Shaping a helical minibinder against a fish CARD domain

An arginine stands beside a patch of leucines and valine on our target, offering a binder both a greasy stem to lean on and a charged tip to pair with. The target is a CARD domain-containing protein from Percomorphaceae, and the sequence may be just one domain of it. Every structure here is computed, and every verdict on binding is inferred from those structures, with nothing measured.

Target: ICCQLLRRVLRFIQSISGPVLSSLLDKLLEKKVITAAEREEADTKHNKSERARCVFDTVYNKGEAAWLQMTKFLREEDPFLCKHLGIETE

Starting binder: SKQEVEAAKLRIVDKSNAMMAKAKTAEDVIAVGRVFYRDMLKLVSDPGYRREMERYFQQFKRKVRGSNDLDEMMMIFVNFALDLIVTVDASQ

Predicted starting complex, target first:
Amino acid sequence: ICCQLLRRVLRFIQSISGPVLSSLLDKLLEKKVITAAEREEADTKHNKSERARCVFDTVYNKGEAAWLQMTKFLREEDPFLCKHLGIETE
Amino acid sequence: SKQEVEAAKLRIVDKSNAMMAKAKTAEDVIAVGRVFYRDMLKLVSDPGYRREMERYFQQFKRKVRGSNDLDEMMMIFVNFALDLIVTVDASQ
């Protein structure tokens, strides 16, 4: 079960483009899923993989509701990425 | 090539998933982590990044040995694996 999480995060890191990641951060901040401080921390990461990991860590630590909000935004922004990752909500 | 490294990372993760499904003890989890570490290390030639990966592996072992909960140990492994994945990516 935990190892399915690892696979999902790897695919997220591998597949998300820089522009899509930036749009995701904008949306998460707009919907108050993350704070301005959390957005700023993510922005300090120059490497895309590190930035994507930072976003994942932030959202995961906030719990299921935050995770569902993130997957909703990904489905809207990049439906092929969401399907590819196996991230689904009802 | 980048495509080859990405495929290797996914294959290494899938191998670790299969091994972790059979893990029952702290030492089982550490054995999975050791295989993951050795496989990921093959993707990195730079000594600095390789030393960083070794530091992550030593920390991982200490954290797993300090835990009494198998679910916690598995999350310790996930965080360790992500540290290595990010380090491999930075080294490329």

That arginine is the target's R53, and the patch includes its L6, V9 and L10. The 92-residue binder meets this surface with helix 1 and helix 4. Each step makes substitutions in the working design, meaning the best binder so far, and is judged against it.

Step 1. We begin on helix 1 with K9→W and V13→S. K9 rests against the target's L10, and V13 against its L6, R7 and L10. This mutant should bind far less avidly than the working design. The prediction finds no reliable placement on the target. Serine may be too small and polar to cover the leucines, or tryptophan too bulky, and we cannot separate the two.

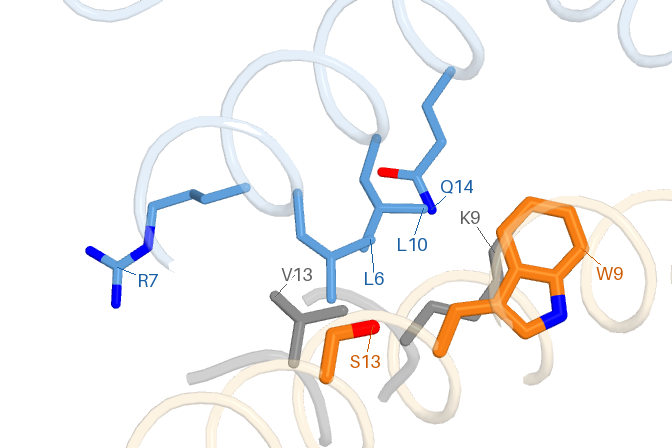
V13→S and K9→W near the target's L6, R7, L10 and Q14, with old side chains gray, new ones orange and target residues blue. In every panel, a dashed line is a polar contact in that particular model; the text follows the consensus of the predictions, so the two can differ.

Step 2. Next come V13→I and, on helix 4, L82→V. V13 covers the target's L6, R7 and L10, while L82 reaches its L6, V9 and R53. All told, the variant is predicted to bind much more weakly, and its docking is uncertain. Both substitutions conserve hydrophobicity, so shape is the likelier issue: valine, for instance, is shorter than leucine and branches closer to the backbone.

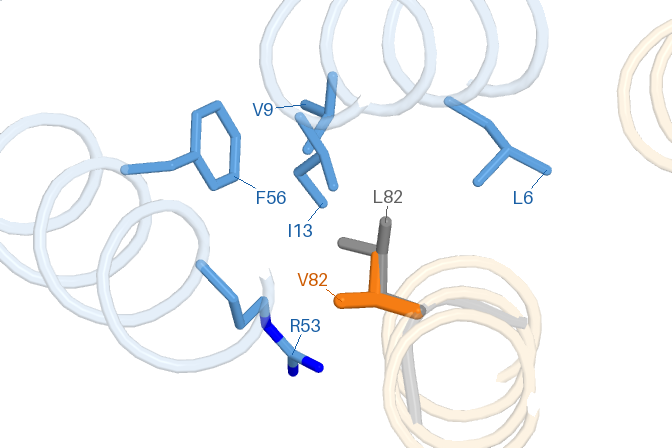
L82→V, overlaid on the working design's pose, with the target's L6, V9, I13, R53 and F56.

Step 3. M75→V and V86→Q alter opposite ends of the helix 4 contact. M75 lies on the target's L5 and Y60, and V86 on its E50 and R53. In terms of binding, the pair presumably makes the binder far inferior. No convincing complex emerges. Valine lacks methionine's reach, and glutamine may be a poorer cover for the carbon stems of the charged target residues.

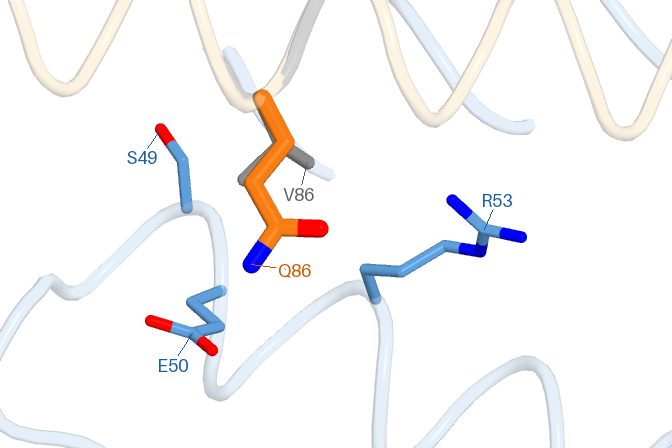
V86→Q, overlaid on the working design's pose, with the target's S49, E50 and R53.

Step 4. Now take L10→K and A81→L. The binder's L10 nestles among the target's R7, L10 and R11, and A81 touches the target's L6. The mutant should bind much less avidly, and it has no dependable pose. Lysine would bring positive charge between target arginines, while leucine may overfill the space alanine occupies.

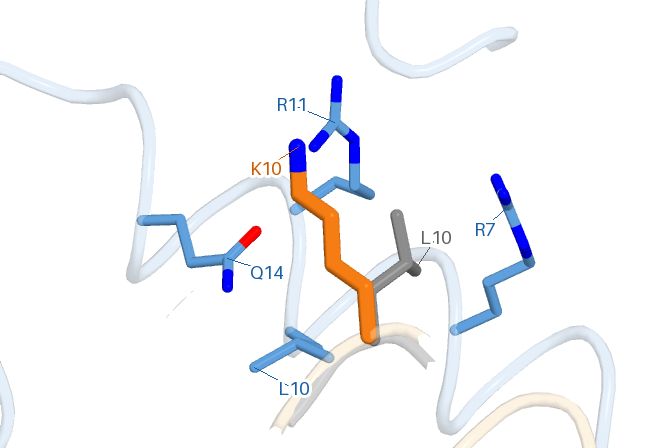
The binder's L10→K, overlaid on the working design's pose, with the target's R7, L10, R11 and Q14.

Step 5. L82→Q, D83→E and V86→D all border the target's R53. L82 and V86 pack against it, and D83 forms a salt bridge with it. All told, the computed binding is far weaker. The binder finds no settled position. Plausibly, polar groups cannot replace the packing here, and D86 would also sit near the target's negative E50.

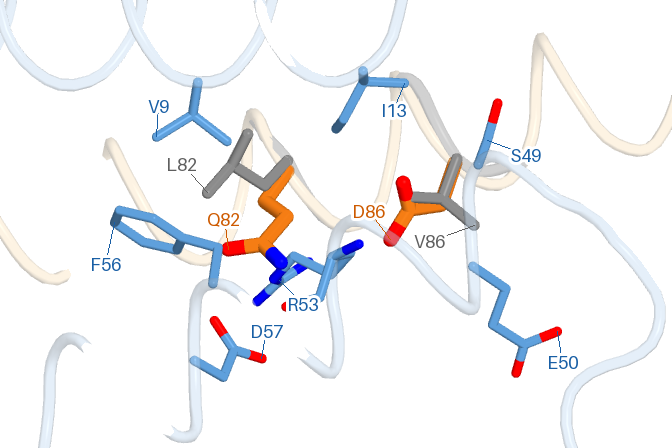
L82→Q and V86→D, overlaid on the working design's pose, with target residues including V9, E50, R53 and F56.

Step 6. Back on helix 1, we try E6→A, V13→L and N17→L. E6 makes a backbone hydrogen bond to the target's Q14, V13 covers its leucine patch, and N17 hydrogen-bonds to the backbone of its C3. These changes presumably leave binding on par, and the working design stands. L13 keeps valine's partners, L17 still packs on the target's C3, and A6 only grazes its Q14. The binder's K9 gains a hydrogen bond to Q14, perhaps offsetting the lost ones.

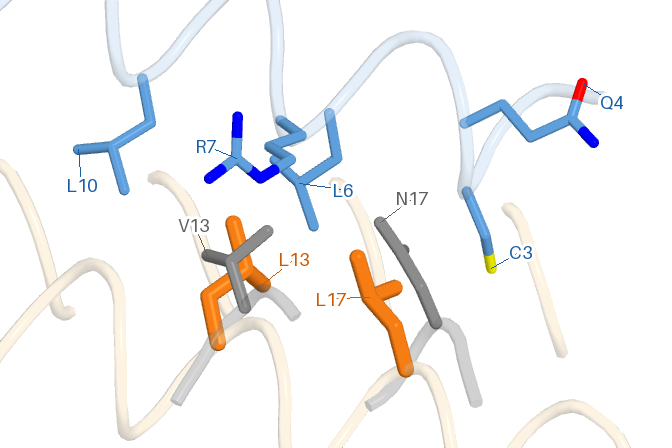
V13→L and N17→L with the target's C3, Q4, L6, R7 and L10.

Step 7. Consider E6→Y and D14→E. E6 contacts the target's Q14, and D14 forms a salt bridge with its R7. The mutant should bind about as the working design does, so it is not adopted. Y6 lies against the target's L10 and Q14, and E14 preserves the bridge. The binder's L10 and V13 lose touch with R7, so gains and losses may cancel.

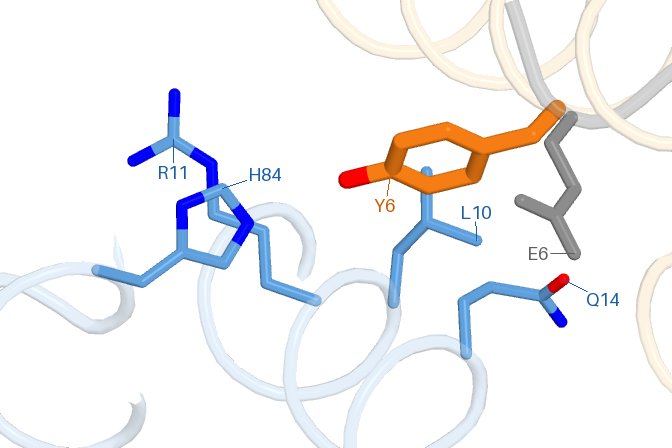
E6→Y with the target's L10, R11, Q14 and H84.

Step 8. E6→D and D14→I revisit the binder's contacts with the target's Q14 and R7, respectively. All told, this variant is predicted to bind more weakly. D6 does what glutamate did, but I14 finds no steady partner, and the binder's L10 also leaves R7. The missing salt bridge is the likely cost, since an acid suits arginine as a hydrocarbon cannot.

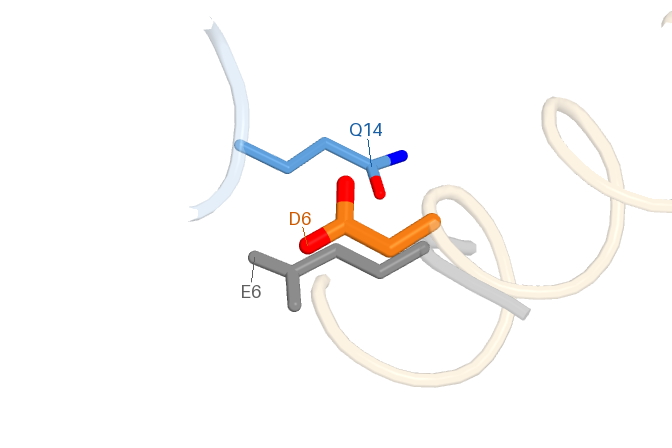
E6→D beside the target's Q14.

Step 9. We turn to N17→V and M75→L. N17 hydrogen-bonds to the backbone of the target's C3, and M75 packs against its L5 and Y60. For binding, the pair presumably makes a far inferior design, with no trustworthy pose. The lost hydrogen bond is an incomplete explanation, because step 6 tolerates that loss. Valine's poor fit in helices, or the loss of flexible methionine, may matter more.

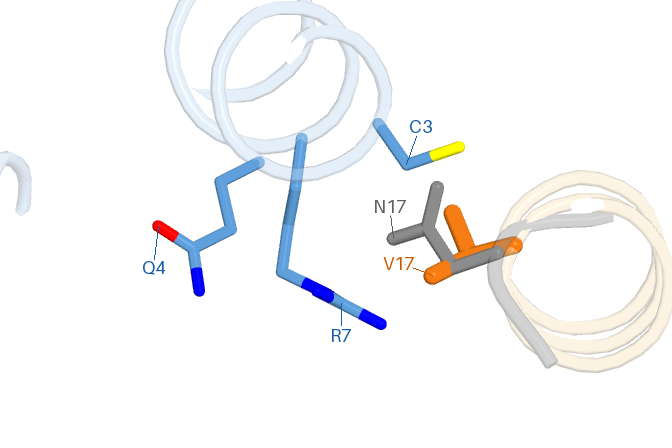
N17→V with the target's C3, Q4 and R7.

Step 10. A81→S, D89→E and A90→K all lie on helix 4. A81 touches the target's L6, D89 hydrogen-bonds to its S49, and A90 just brushes its N47. The mutant should bind less avidly. K90 packs on the target's N47 and makes a salt bridge with its E50, but E89 loses the bond to S49, and S81 puts a hydroxyl against L6. Those costs may outweigh the new bridge.

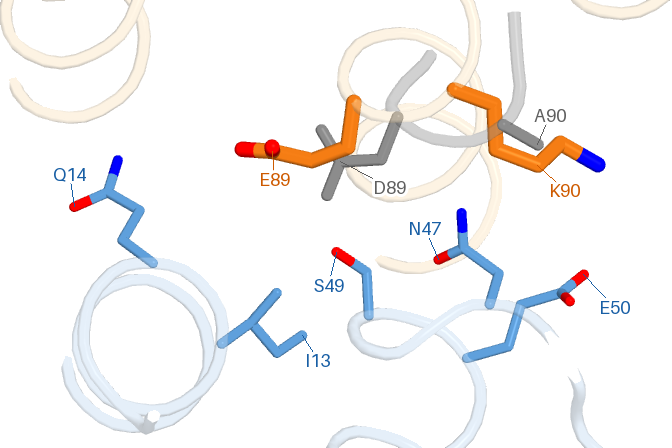
D89→E and A90→K with the target's I13, Q14, N47, S49 and E50.

Step 11. A81→V and I85→V enlarge one side chain and trim another. A81 meets the target's L6, and I85 its L10. All told, predicted binding is much weaker, and the complex is poorly defined. Recalling step 4, we may suspect that branched side chains fit badly at 81, though neither step tests that alone.

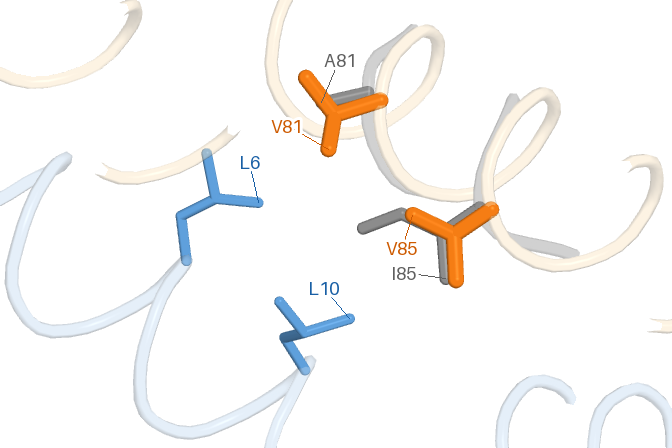
I85→V and A81→V with the target's L6 and L10.

Step 12. Here we make D14→G and F77→L. D14 pairs with the target's R7, and F77 packs against its L6. In binding terms, the result is presumably far inferior. The prediction cannot place it with confidence. Glycine removes the acid and tends to loosen a helix, while leucine offers less surface than the ring it replaces.

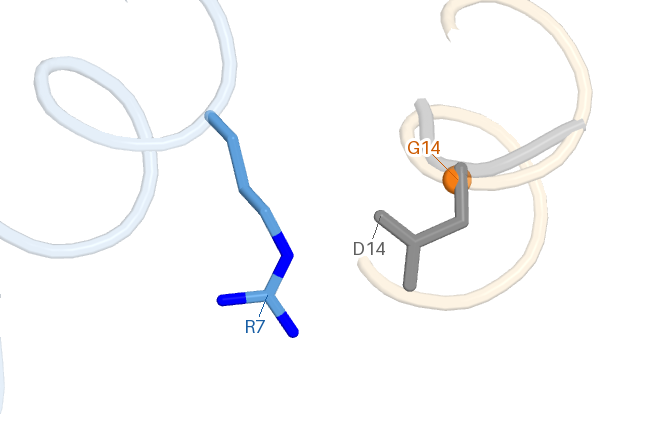
D14→G, overlaid on the working design's pose, beside the target's R7.

Step 13. E6→D returns, together with N79→F. E6 contacts the target's Q14, whereas N79 scarcely reaches its R53. The mutant should bind more avidly, and it becomes the working design, carrying both substitutions. D6 keeps the same contacts, and F79 settles against the target's F56 and Y60. Covering these aromatic rings is the likelier source of the gain, although it is not isolated.

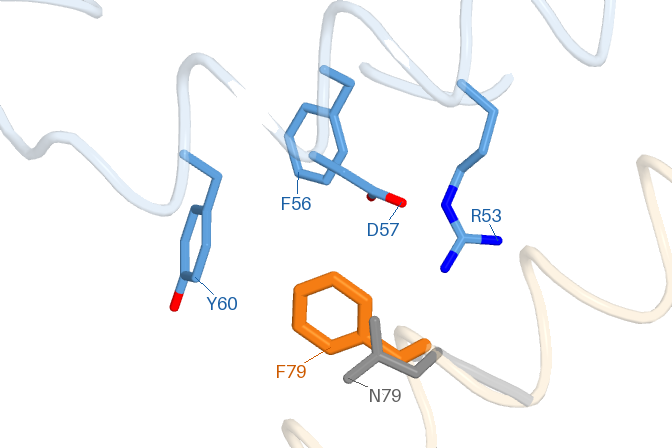
N79→F with the target's R53, F56, D57 and Y60.

Step 14. We now add V78→F, D89→S and A90→L. V78 packs on the target's C2 and L6, D89 bonds to its S49, and A90 lies at the fringe of its N47. All told, the variant is expected to bind far more weakly. Without a credible pose we can only speculate: adjacent rings at 78 and 79 may crowd each other, or leucine may suit the polar rim poorly.

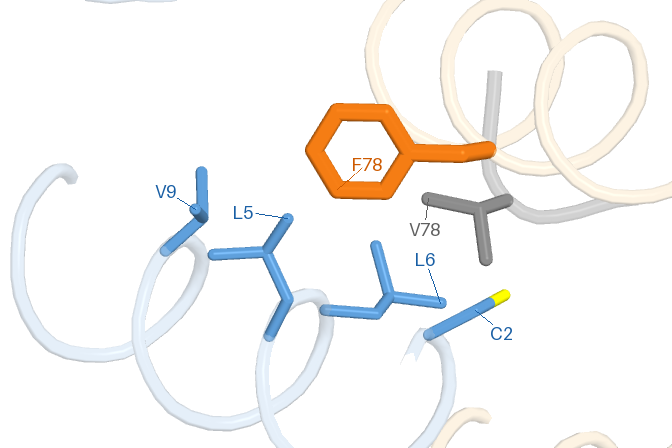
V78→F with the target's C2, L5, L6 and V9.

Step 15. K9→Q and V78→F come with the reversion F79→N. K9 rests on the target's L10, V78 on its C2 and L6, and F79 on its F56 and Y60. This set presumably makes a superior binder, and it becomes the working design. F78 spans the target's C2, L5, L6 and F56, while N79 again barely meets R53. Q9 keeps lysine's packing, and the binder's K2 gains a hydrogen bond to the backbone of the target's Q14. A ring at 78 may fill this hydrophobic area better than one at 79, even though the binder's M74, M75 and F77 give up some packing. Step 14 therefore cannot be blamed on F78 alone.

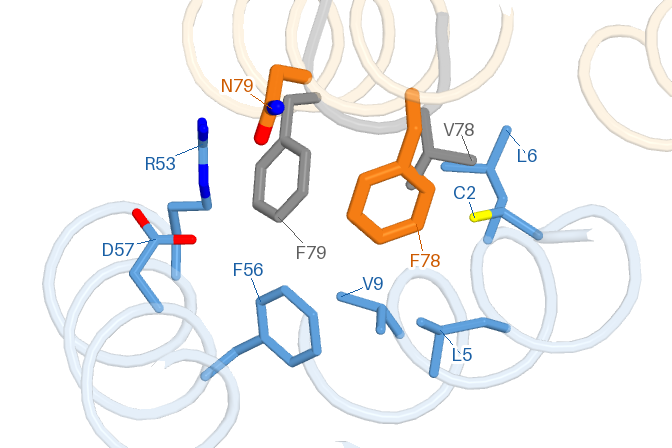
V78→F and F79→N with target residues including L5, L6, R53 and F56.

Step 16. D6→Y and F78→Y introduce tyrosines. D6 contacts the target's Q14, and F78 its C2, L5, L6 and F56. The mutant should bind much as the working design does, and we do not keep it. Y6 retains the Q14 contacts. Y78 packs on the target's L5, L6 and V9 and hydrogen-bonds to its D57, but leaves C2 and F56. This looks like an even exchange of packing for polar contact.

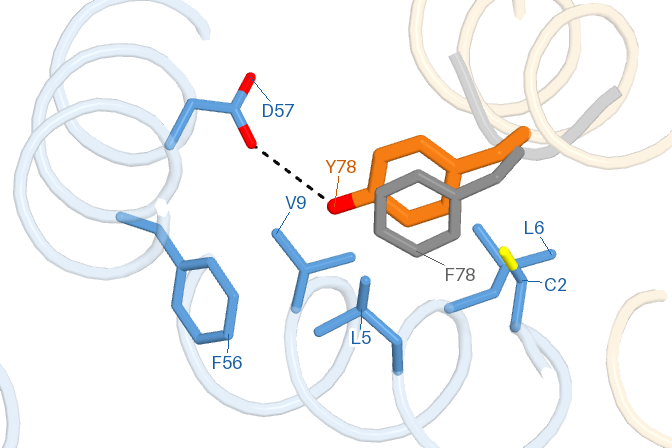
F78→Y with the target's C2, L5, L6, V9, F56 and D57.

Step 17. Next are D6→T, A81→F and D89→S. The old residues touch the target's Q14, L6 and S49, respectively. All told, modelled binding is weaker. S89 keeps the hydrogen bond to S49, and F81 reaches the target's L6 and V9. However, T6 hardly touches Q14, the binder's K2 loses its bond there, and its V13 leaves the target's R7 and L10. The large ring may be prying helix 1 away, or threonine may hold its end less well.

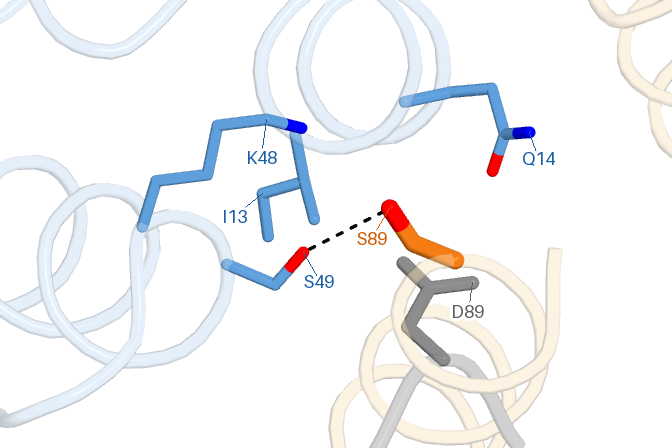
D89→S with the target's I13, Q14, K48 and S49.

Step 18. We combine L82→F, I85→V and A90→E. L82 sits among the target's L6, V9, R53 and F56, I85 touches its L10, and A90 skims its N47. For binding, the combination is presumably far inferior. V85 still meets L10. F82 gains the target's L10 and I13 but leaves F56, and the binder's A81 loses L6. E90 lands near the target's E50, so charge repulsion and an oversized central residue are both suspects.

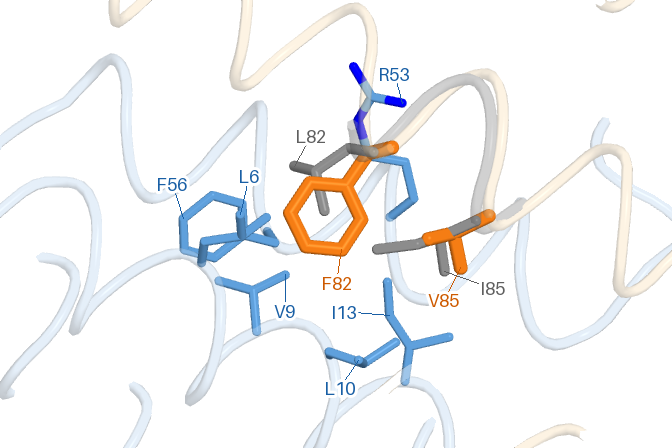
L82→F and I85→V with the target's L6, V9, L10, I13, R53 and F56.

Step 19. I85→V is now paired with A90→K. I85 packs on the target's L10, and A90 has only a glancing contact with its N47. The mutant should bind more avidly, and both substitutions are kept. V85 maintains the L10 contact, while K90 lies against N47 and forms a salt bridge with the target's E50. Charge pairing probably explains the gain. Since both substitutions also appear in weaker variants, their companions likely cause the losses in steps 10, 11 and 18.

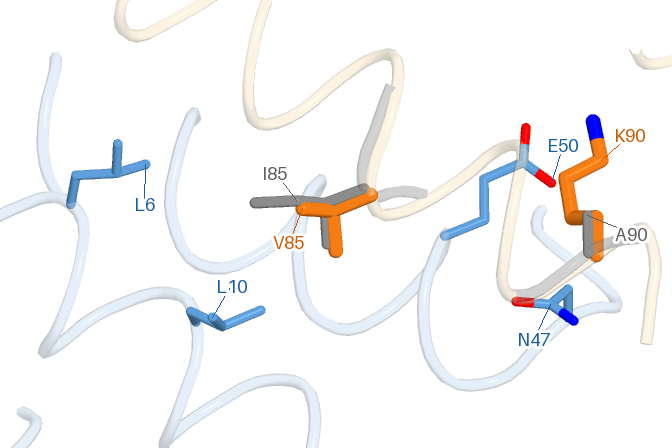
I85→V and A90→K with the target's L6, L10, N47 and E50.

The design from step 19 is the best overall. It carries E6→D, K9→Q, V78→F, I85→V and A90→K, has a confidently modelled interface, and is predicted to bind far better than the start.

Final binder: SKQEVDAAQLRIVDKSNAMMAKAKTAEDVIAVGRVFYRDMLKLVSDPGYRREMERYFQQFKRKVRGSNDLDEMMMIFFNFALDLVVTVDKSQ

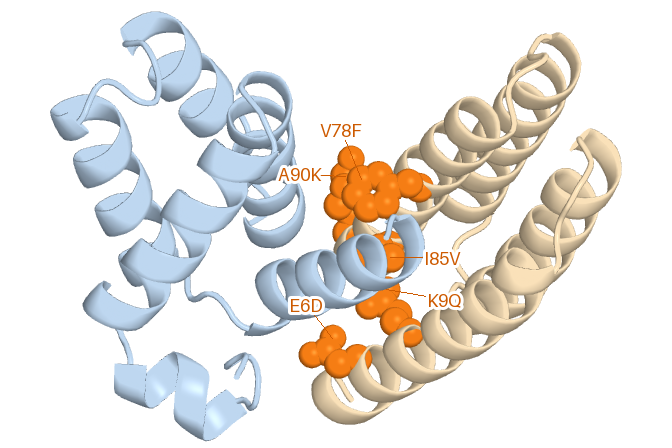
The final complex, with the target pale blue, the binder pale orange and side chains that differ from the start as orange spheres.

What does this target want? Because substitutions arrive in groups, the lessons for single positions are inferences. The predictions favor a closely fitted hydrophobic center over the target's L5, L6, V9, L10 and F56. The binder supplies it with leucine at 10 and 82, valine or leucine at 13, a small alanine at 81, valine or isoleucine at 85, and an aromatic ring at 78. Valine at 86 covers the target's E50 and R53.

Around that center, the predictions favor complementary polar groups: an acid at binder position 14 for the target's R7, aspartate at 83 for its R53, a short hydrogen-bonding side chain at 89 for its S49, and lysine at 90 for its E50. Binder position 6, beside the target's Q14, accepts several side chains. The predictions argue against polar residues in the center, extra bulk at 81 or 82, rings at both 78 and 79, removing the acid at 14, and placing like charges next to the target's arginines or its E50.